Mutating a minibinder against an FeS cluster biogenesis domain-containing protein from Paenibacillus

A lone lysine stands out in the otherwise acid-rich binding site of this Paenibacillus FeS cluster biogenesis domain-containing protein. It lies on a strand, near an aspartate and a tyrosine. The binder is a helical protein of 72 residues. All structures and binding changes described here come from computational prediction, and none is measured.

Target sequence: MGDLTMQEVCSWFEANKDKSIMIKKEDQQDIDQIEINVHEVGVVSFSDTLDAYLSPKAIVLRGSGSIQTHDGEKQSLPEDSYEIPFDGNFHGIQNEKGMEIQTDRASYMITIQ

Starting binder: SSRKVRELKEEILRLLEEHREKLKNGASPKELGEIFDEIYEKSRRKFPRFANDFVEMVVKQVFKQYLKELKQ

At the outset, the binder's third helix lies against the target's strands, while its second helix meets a loop carrying target Thr49, Leu50 and Leu54. Mutations always refer to the binder. Each mutant is made from and compared with the template, meaning the best design so far.

The first mutant carries D53N and E56N in helix 3. Binder Asp53 forms a salt bridge with target Lys25 and hydrogen-bonds to target Tyr82, while Glu56 has no steady partner. Predicted binding is reduced, and no reliable pose emerges. Asparagine cannot form the salt bridge, a plausible cause, although both mutations may contribute.

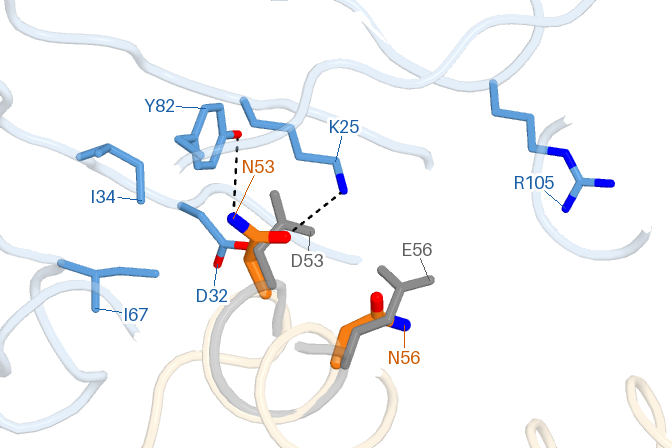
D53N and E56N near target Lys25, Asp32 and Tyr82, with old side chains gray, new ones orange and target residues blue. These views use one predicted model apiece and draw its polar contacts as dashes; the description keeps to bonds found in a majority of the models.

L32W and F50Y replace a helix 2 leucine resting on target Thr49 and a loop phenylalanine resting on target Gln75. Predicted binding is essentially unchanged, so the template stays. The tryptophan meets target Leu50 instead and the tyrosine retains Gln75, suggesting that the added bulk fits without adding much.

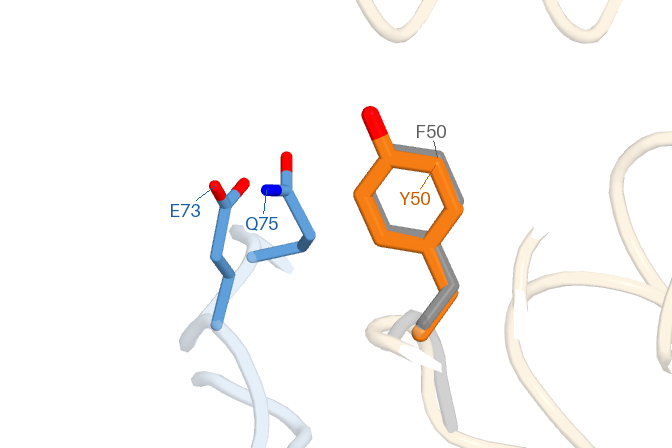
F50Y beside target Glu73 and Gln75.

R49K alters a loop arginine that grazes target Thr69, Asp71 and Glu73, and F54Y alters a helix 3 ring lying against target Ile67, Gln75 and Pro78. The mutant performs about as well as the template in silico and is not retained. The lysine makes a backbone hydrogen bond with target His70, and the tyrosine keeps the ring's partners, as expected of conservative substitutions.

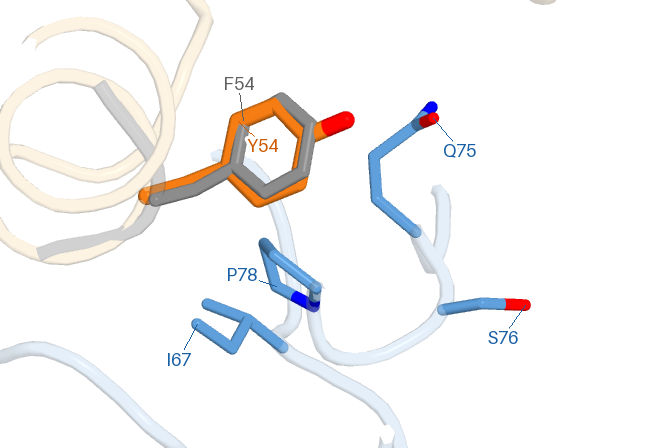
F54Y beside target Ile67, Gln75 and Pro78.

F54Y, at that same ring, is next paired with E56Y, at the glutamate lacking a steady contact. Predicted affinity is higher, and this becomes the template. Binder Tyr54 packs as before, Tyr56 only brushes target Leu54, and helix 2 loses its contact with target Thr49. These contacts explain little, though removing a negative charge near an acidic surface may help.

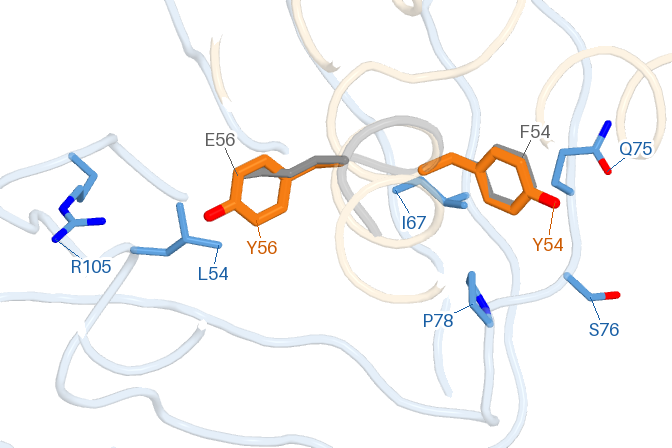
F54Y and E56Y with target Leu54, Ile67, Gln75 and Pro78.

A51T changes a loop alanine nestled among target Asp32, Ile67, Gln68 and Thr69, while M57L changes a helix 3 methionine on target Pro78. Predicted binding is sharply reduced, and the pair is set aside. The threonine hydrogen-bonds to Asp32 and reaches target His70 while leaving Ile67 and Gln68, and the leucine stays on Pro78. Nothing here clearly accounts for so large a drop.

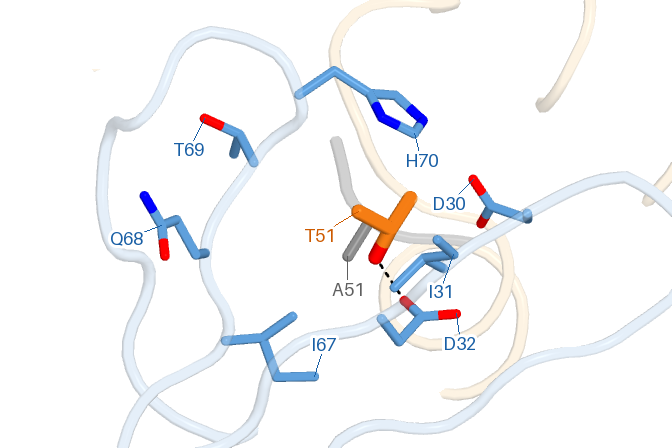
A51T with target Asp32, Ile67, Thr69 and His70.

S1F replaces the terminal serine, which has a backbone hydrogen bond to target Glu73, and F50Y again modifies the ring on target Gln75. The mutant underperforms in silico. Binder Phe1 finds no steady partner, while Tyr50 keeps Gln75. Since F50Y was tolerated earlier, the exposed terminal ring is the likelier, though unproven, cause.

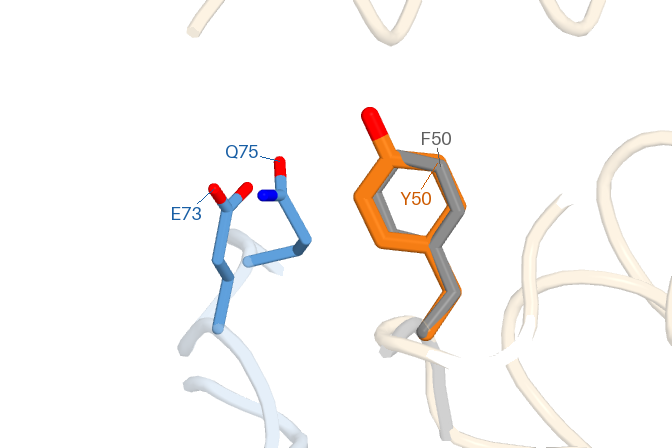
F50Y next to target Glu73 and Gln75.

V5I, Y56F and K64I affect a helix 1 valine grazing target Gln75, the tyrosine near target Leu54, and a helix 3 lysine salt-bridged to target Asp51. Predicted affinity is lower. Binder Ile5 packs against Gln75 and Phe56 still brushes Leu54, but Ile64 hardly reaches the target. Giving up a polar partner for Asp51 may outweigh the new packing.

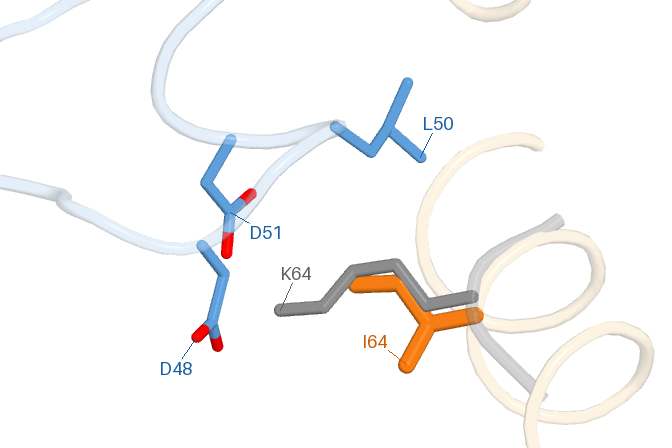
K64I near target Asp48, Leu50 and Asp51.

G33K, P48R and F63L replace a helix 2 glycine just touching target Tyr53, a loop proline just touching target Thr69, and a helix 3 phenylalanine on target Leu50. Predicted binding is improved, and all three enter the template. Binder Arg48 and Arg44 now form salt bridges with target Asp30, Leu63 keeps Leu50, and Lys33 makes only light contact. Added positive charge plausibly suits the acidic site, but no mutation can be credited individually.

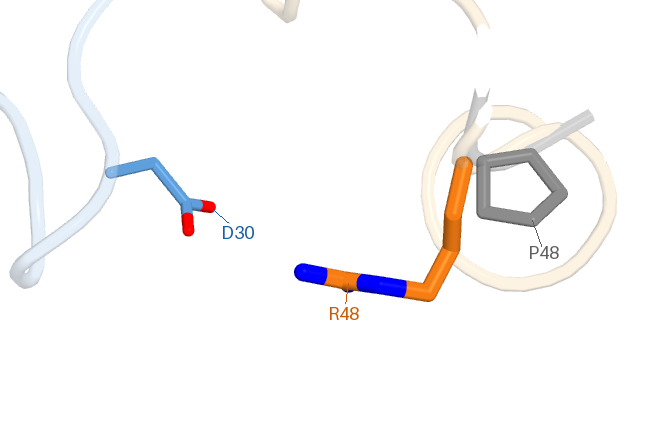
P48R beside target Asp30.

D37R, D53E and M57L change a helix 2 aspartate without steady contacts, the aspartate paired with target Lys25, and the methionine on target Pro78. Predicted affinity is much lower. Binder Arg37 has no steady partner and Leu57 remains on Pro78. Glu53 keeps the salt bridge and extends to target Ile67, but the arginine bridges to target Asp30 disappear. The longer acid may displace the neighboring loop.

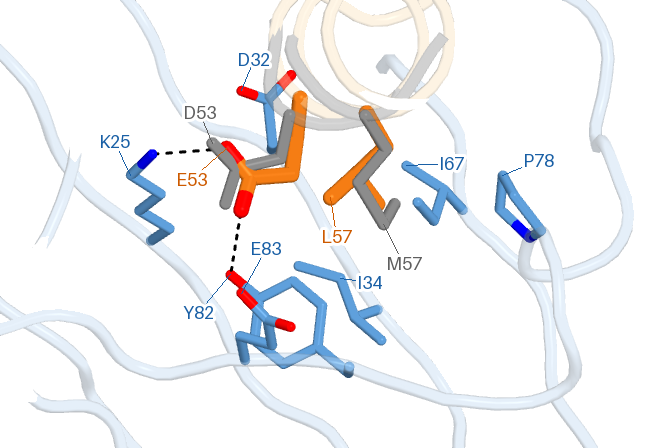
D53E and M57L with target Lys25, Asp32, Pro78 and Tyr82.

A51T and M57L return on the current template, where the alanine still sits by target Asp32 and the methionine on target Pro78. This time the mutant outperforms in silico and becomes the template. Binder Thr51 again hydrogen-bonds to Asp32, and Leu57 keeps Pro78. Binder Arg49 now engages target Asp71 and the His70 backbone, while the bridges to Asp30 are lost. The pair's value evidently depends on its background, here one containing G33K, P48R and F63L.

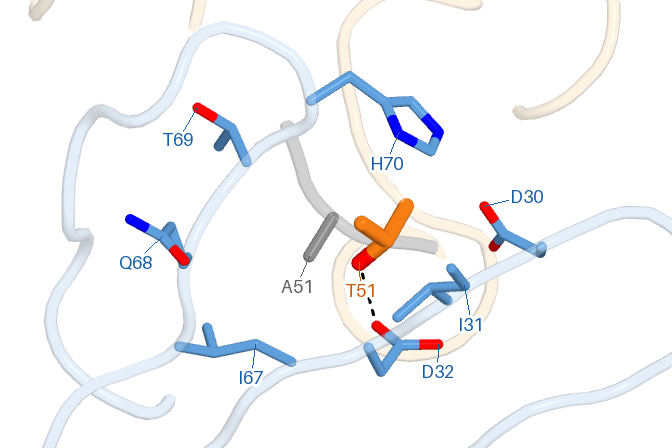
A51T among target Asp32, Thr69 and His70.

D53E, at the partner of target Lys25, is combined with K64H, at a lysine now bridging target Asp51 and Glu79. Predicted binding falls steeply. Binder Glu53 again reaches target Ile67, His64 hydrogen-bonds to Asp51, and Tyr56 loses the hydrogen bonds it had acquired to target Ser55 and Glu83. A longer side chain at position 53 may shift helix 3, although the lost lysine charge could also matter.

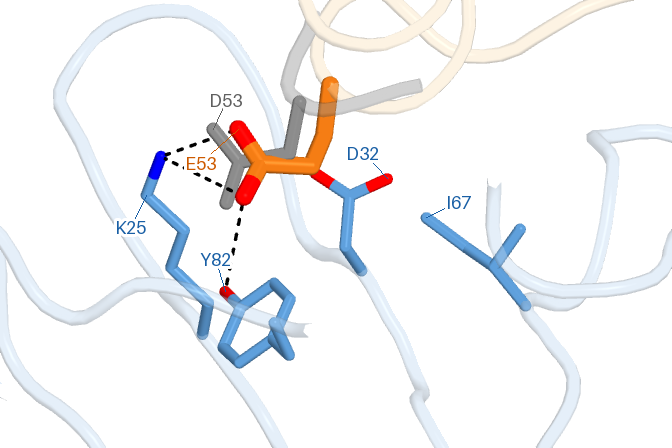
D53E with target Lys25, Asp32, Ile67 and Tyr82.

P29V replaces a helix 2 proline on target Tyr53, alongside D53E opposite target Lys25. The mutant underperforms by a wide margin in silico. The valine preserves the proline's contact, but binder Glu53 no longer packs against target Tyr82, and Tyr56 loses the same hydrogen bonds. The repeated pattern points toward the glutamate.

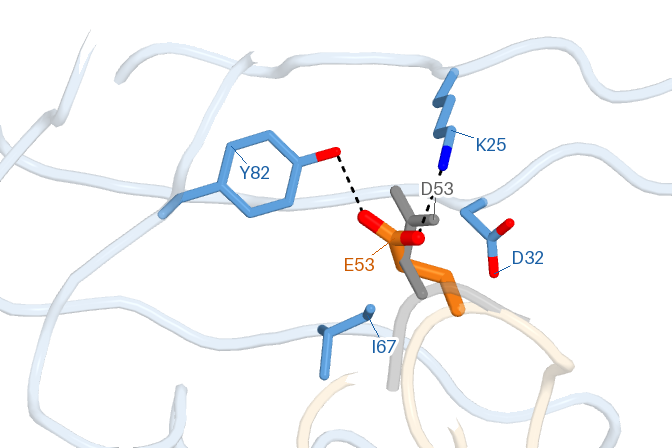
D53E near target Lys25, Asp32, Ile67 and Tyr82.

D37R, V58L and K64H alter the uncontacted helix 2 aspartate, a helix 3 valine grazing target Pro78, and the lysine between target Asp51 and Glu79. Predicted affinity is higher, giving a new template. Binder Arg37 and Tyr40 pack against target Leu54, and Leu58 against Pro78. His64 hydrogen-bonds to target Tyr53, Glu79 and the Leu50 backbone. Fuller packing and these polar contacts probably share the benefit. D37R and K64H each fared badly alongside D53E, which casts further suspicion on the glutamate.

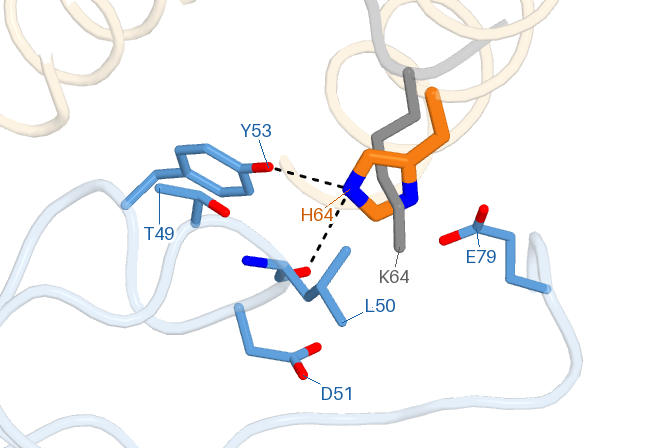
K64H with target Leu50, Asp51, Tyr53 and Glu79.

K33R changes the lysine now resting on target Tyr53, and D53E again lengthens the partner of target Lys25. Predicted binding is greatly reduced. The complex has no dependable pose from which to read contacts, but the result matches the other glutamate mutants.

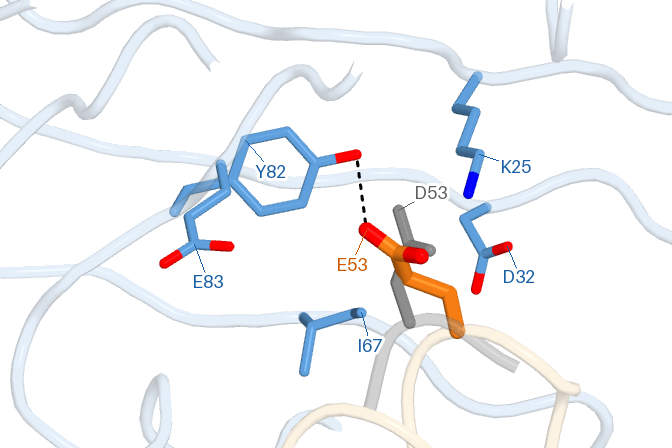
D53E near target Lys25, Asp32, Tyr82 and Glu83.

D53E is next joined by Y56F and L58V. The aspartate pairs with target Lys25, the tyrosine hydrogen-bonds to target Glu83 and the backbone of Ala52 and Tyr53, and the leucine covers target Pro78. Predicted affinity is far lower. Binder Glu53 keeps its salt bridge, but Phe56 lacks the hydroxyl for those hydrogen bonds and Val58 scarcely reaches Pro78. Each change could contribute.

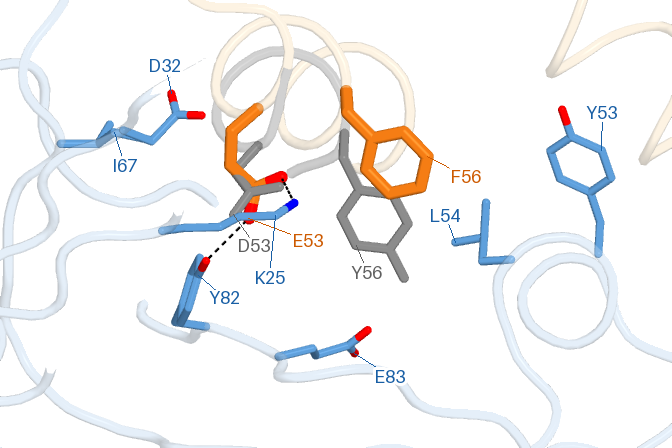
D53E and Y56F with target Lys25, Tyr53, Leu54, Tyr82 and Glu83.

S1A, F50N and Y54H replace a serine grazing target Glu73 and Gln75, a phenylalanine now on target Thr69, and the tyrosine on target Ile67, Gln75 and Pro78. The mutant strongly underperforms in silico. Binder Ala1 has no steady contact, Asn50 only skims Thr69 and His70, and His54 retains the tyrosine's partners. Smaller, more polar side chains probably cover this surface less well.

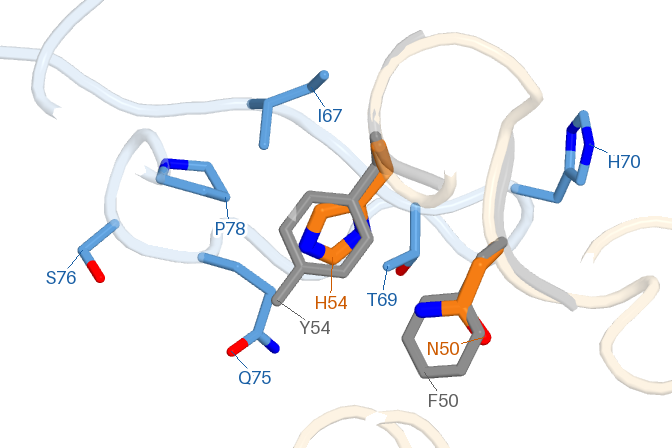
Y54H and F50N with target Ile67, Thr69, Gln75 and Pro78.

L32F and F36L change helix 2 residues that lie on target Tyr53, the phenylalanine also on Leu54, while K60R changes a helix 3 lysine bridging target Asp51 and Glu83. Predicted binding is much reduced. Binder Phe32 and Leu36 make only glancing contacts, and Arg60 exchanges Asp51 for target Glu79. Helix 2 seems to lose its hold on the target loop.

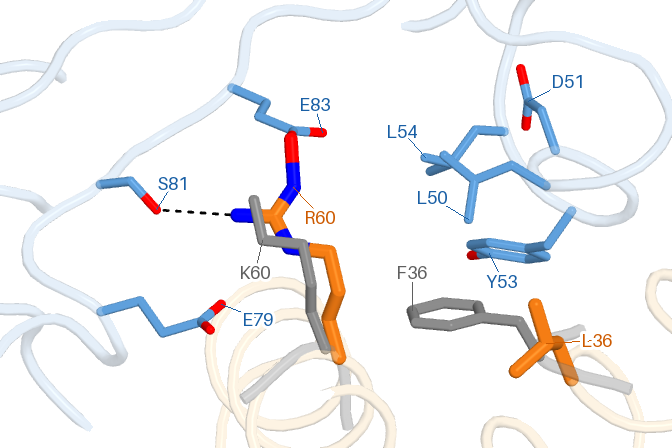
K60R and F36L with target Asp51, Tyr53, Leu54, Glu79 and Glu83.

K33R, R37V and Q61V replace residues resting, respectively, on target Tyr53, on Leu54, and on Pro78 and Glu79. Predicted affinity drops substantially. Binder Arg33 adds a hydrogen bond to the Tyr53 backbone, but Val37 has no steady contact, Val61 leaves Pro78, and Tyr40 leaves Leu54. The short valines may be unable to span the interface.

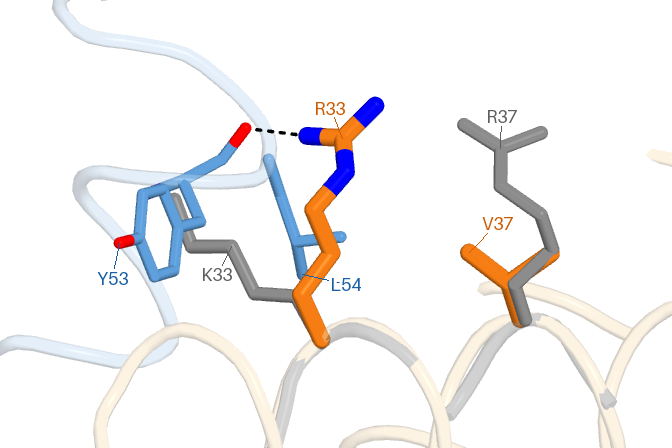
K33R and R37V near target Tyr53 and Leu54, with the old binder laid onto the new pose.

D53H and L63Y replace the partner of target Lys25 and a leucine now on target Tyr53. Predicted binding is again greatly reduced. Binder His53 touches target Tyr82 and Glu83 without bridging to Lys25, Tyr63 moves to target Leu50, and helix 2 loses contacts with Tyr53 and Leu54. Both the missing charge and the added bulk may be responsible.

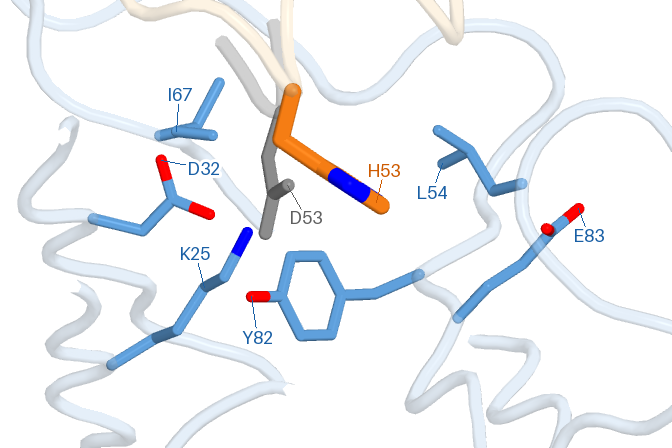
D53H with target Lys25, Asp32, Tyr82 and Glu83.

The best design is the template established by D37R, V58L and K64H, which also carries G33K, P48R, A51T, F54Y, E56Y, M57L and F63L. Its interface is confidently modelled, and its predicted binding is far better than that of the starting binder.

Final binder: SSRKVRELKEEILRLLEEHREKLKNGASPKELKEIFREIYEKSRRKFRRFTNDYVYLLVKQVLHQYLKELKQ

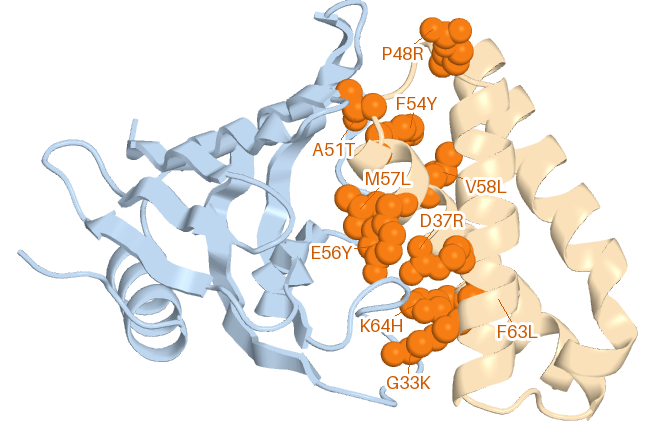
The final complex, with the target pale blue, the binder pale orange and side chains that differ from the start as orange spheres.

The predictions favor a short acid at binder position 53, paired with target Lys25 and hydrogen-bonded to Tyr82, despite the like charge of target Asp32 nearby. Every mutant with asparagine, glutamate or histidine there does worse, although each carries other mutations too. Around it, they favor a large aromatic ring at 54 and leucines at 57 and 58 over target Pro78, with Phe50 on target Thr69 and, in a suitable background, Thr51 bonding to target Asp32.

Target Tyr53 and Leu54 form a second packing surface, served by binder Leu32, Phe36, Tyr40 and Leu63 and the long side chains of Lys33 and Arg37. The surrounding target acids suit basic or hydrogen-bonding binder residues: Arg49 for Asp71 and Glu73, Lys60 for Asp51 and Glu83, Tyr56 for Glu83, and His64 for Glu79. The predictions argue against lengthening or neutralizing binder Asp53, shrinking the side chains at 36, 37, 50, 54, 58 or 61, and removing the polar groups at 56 and 64, with the caution that these changes are only seen in combination.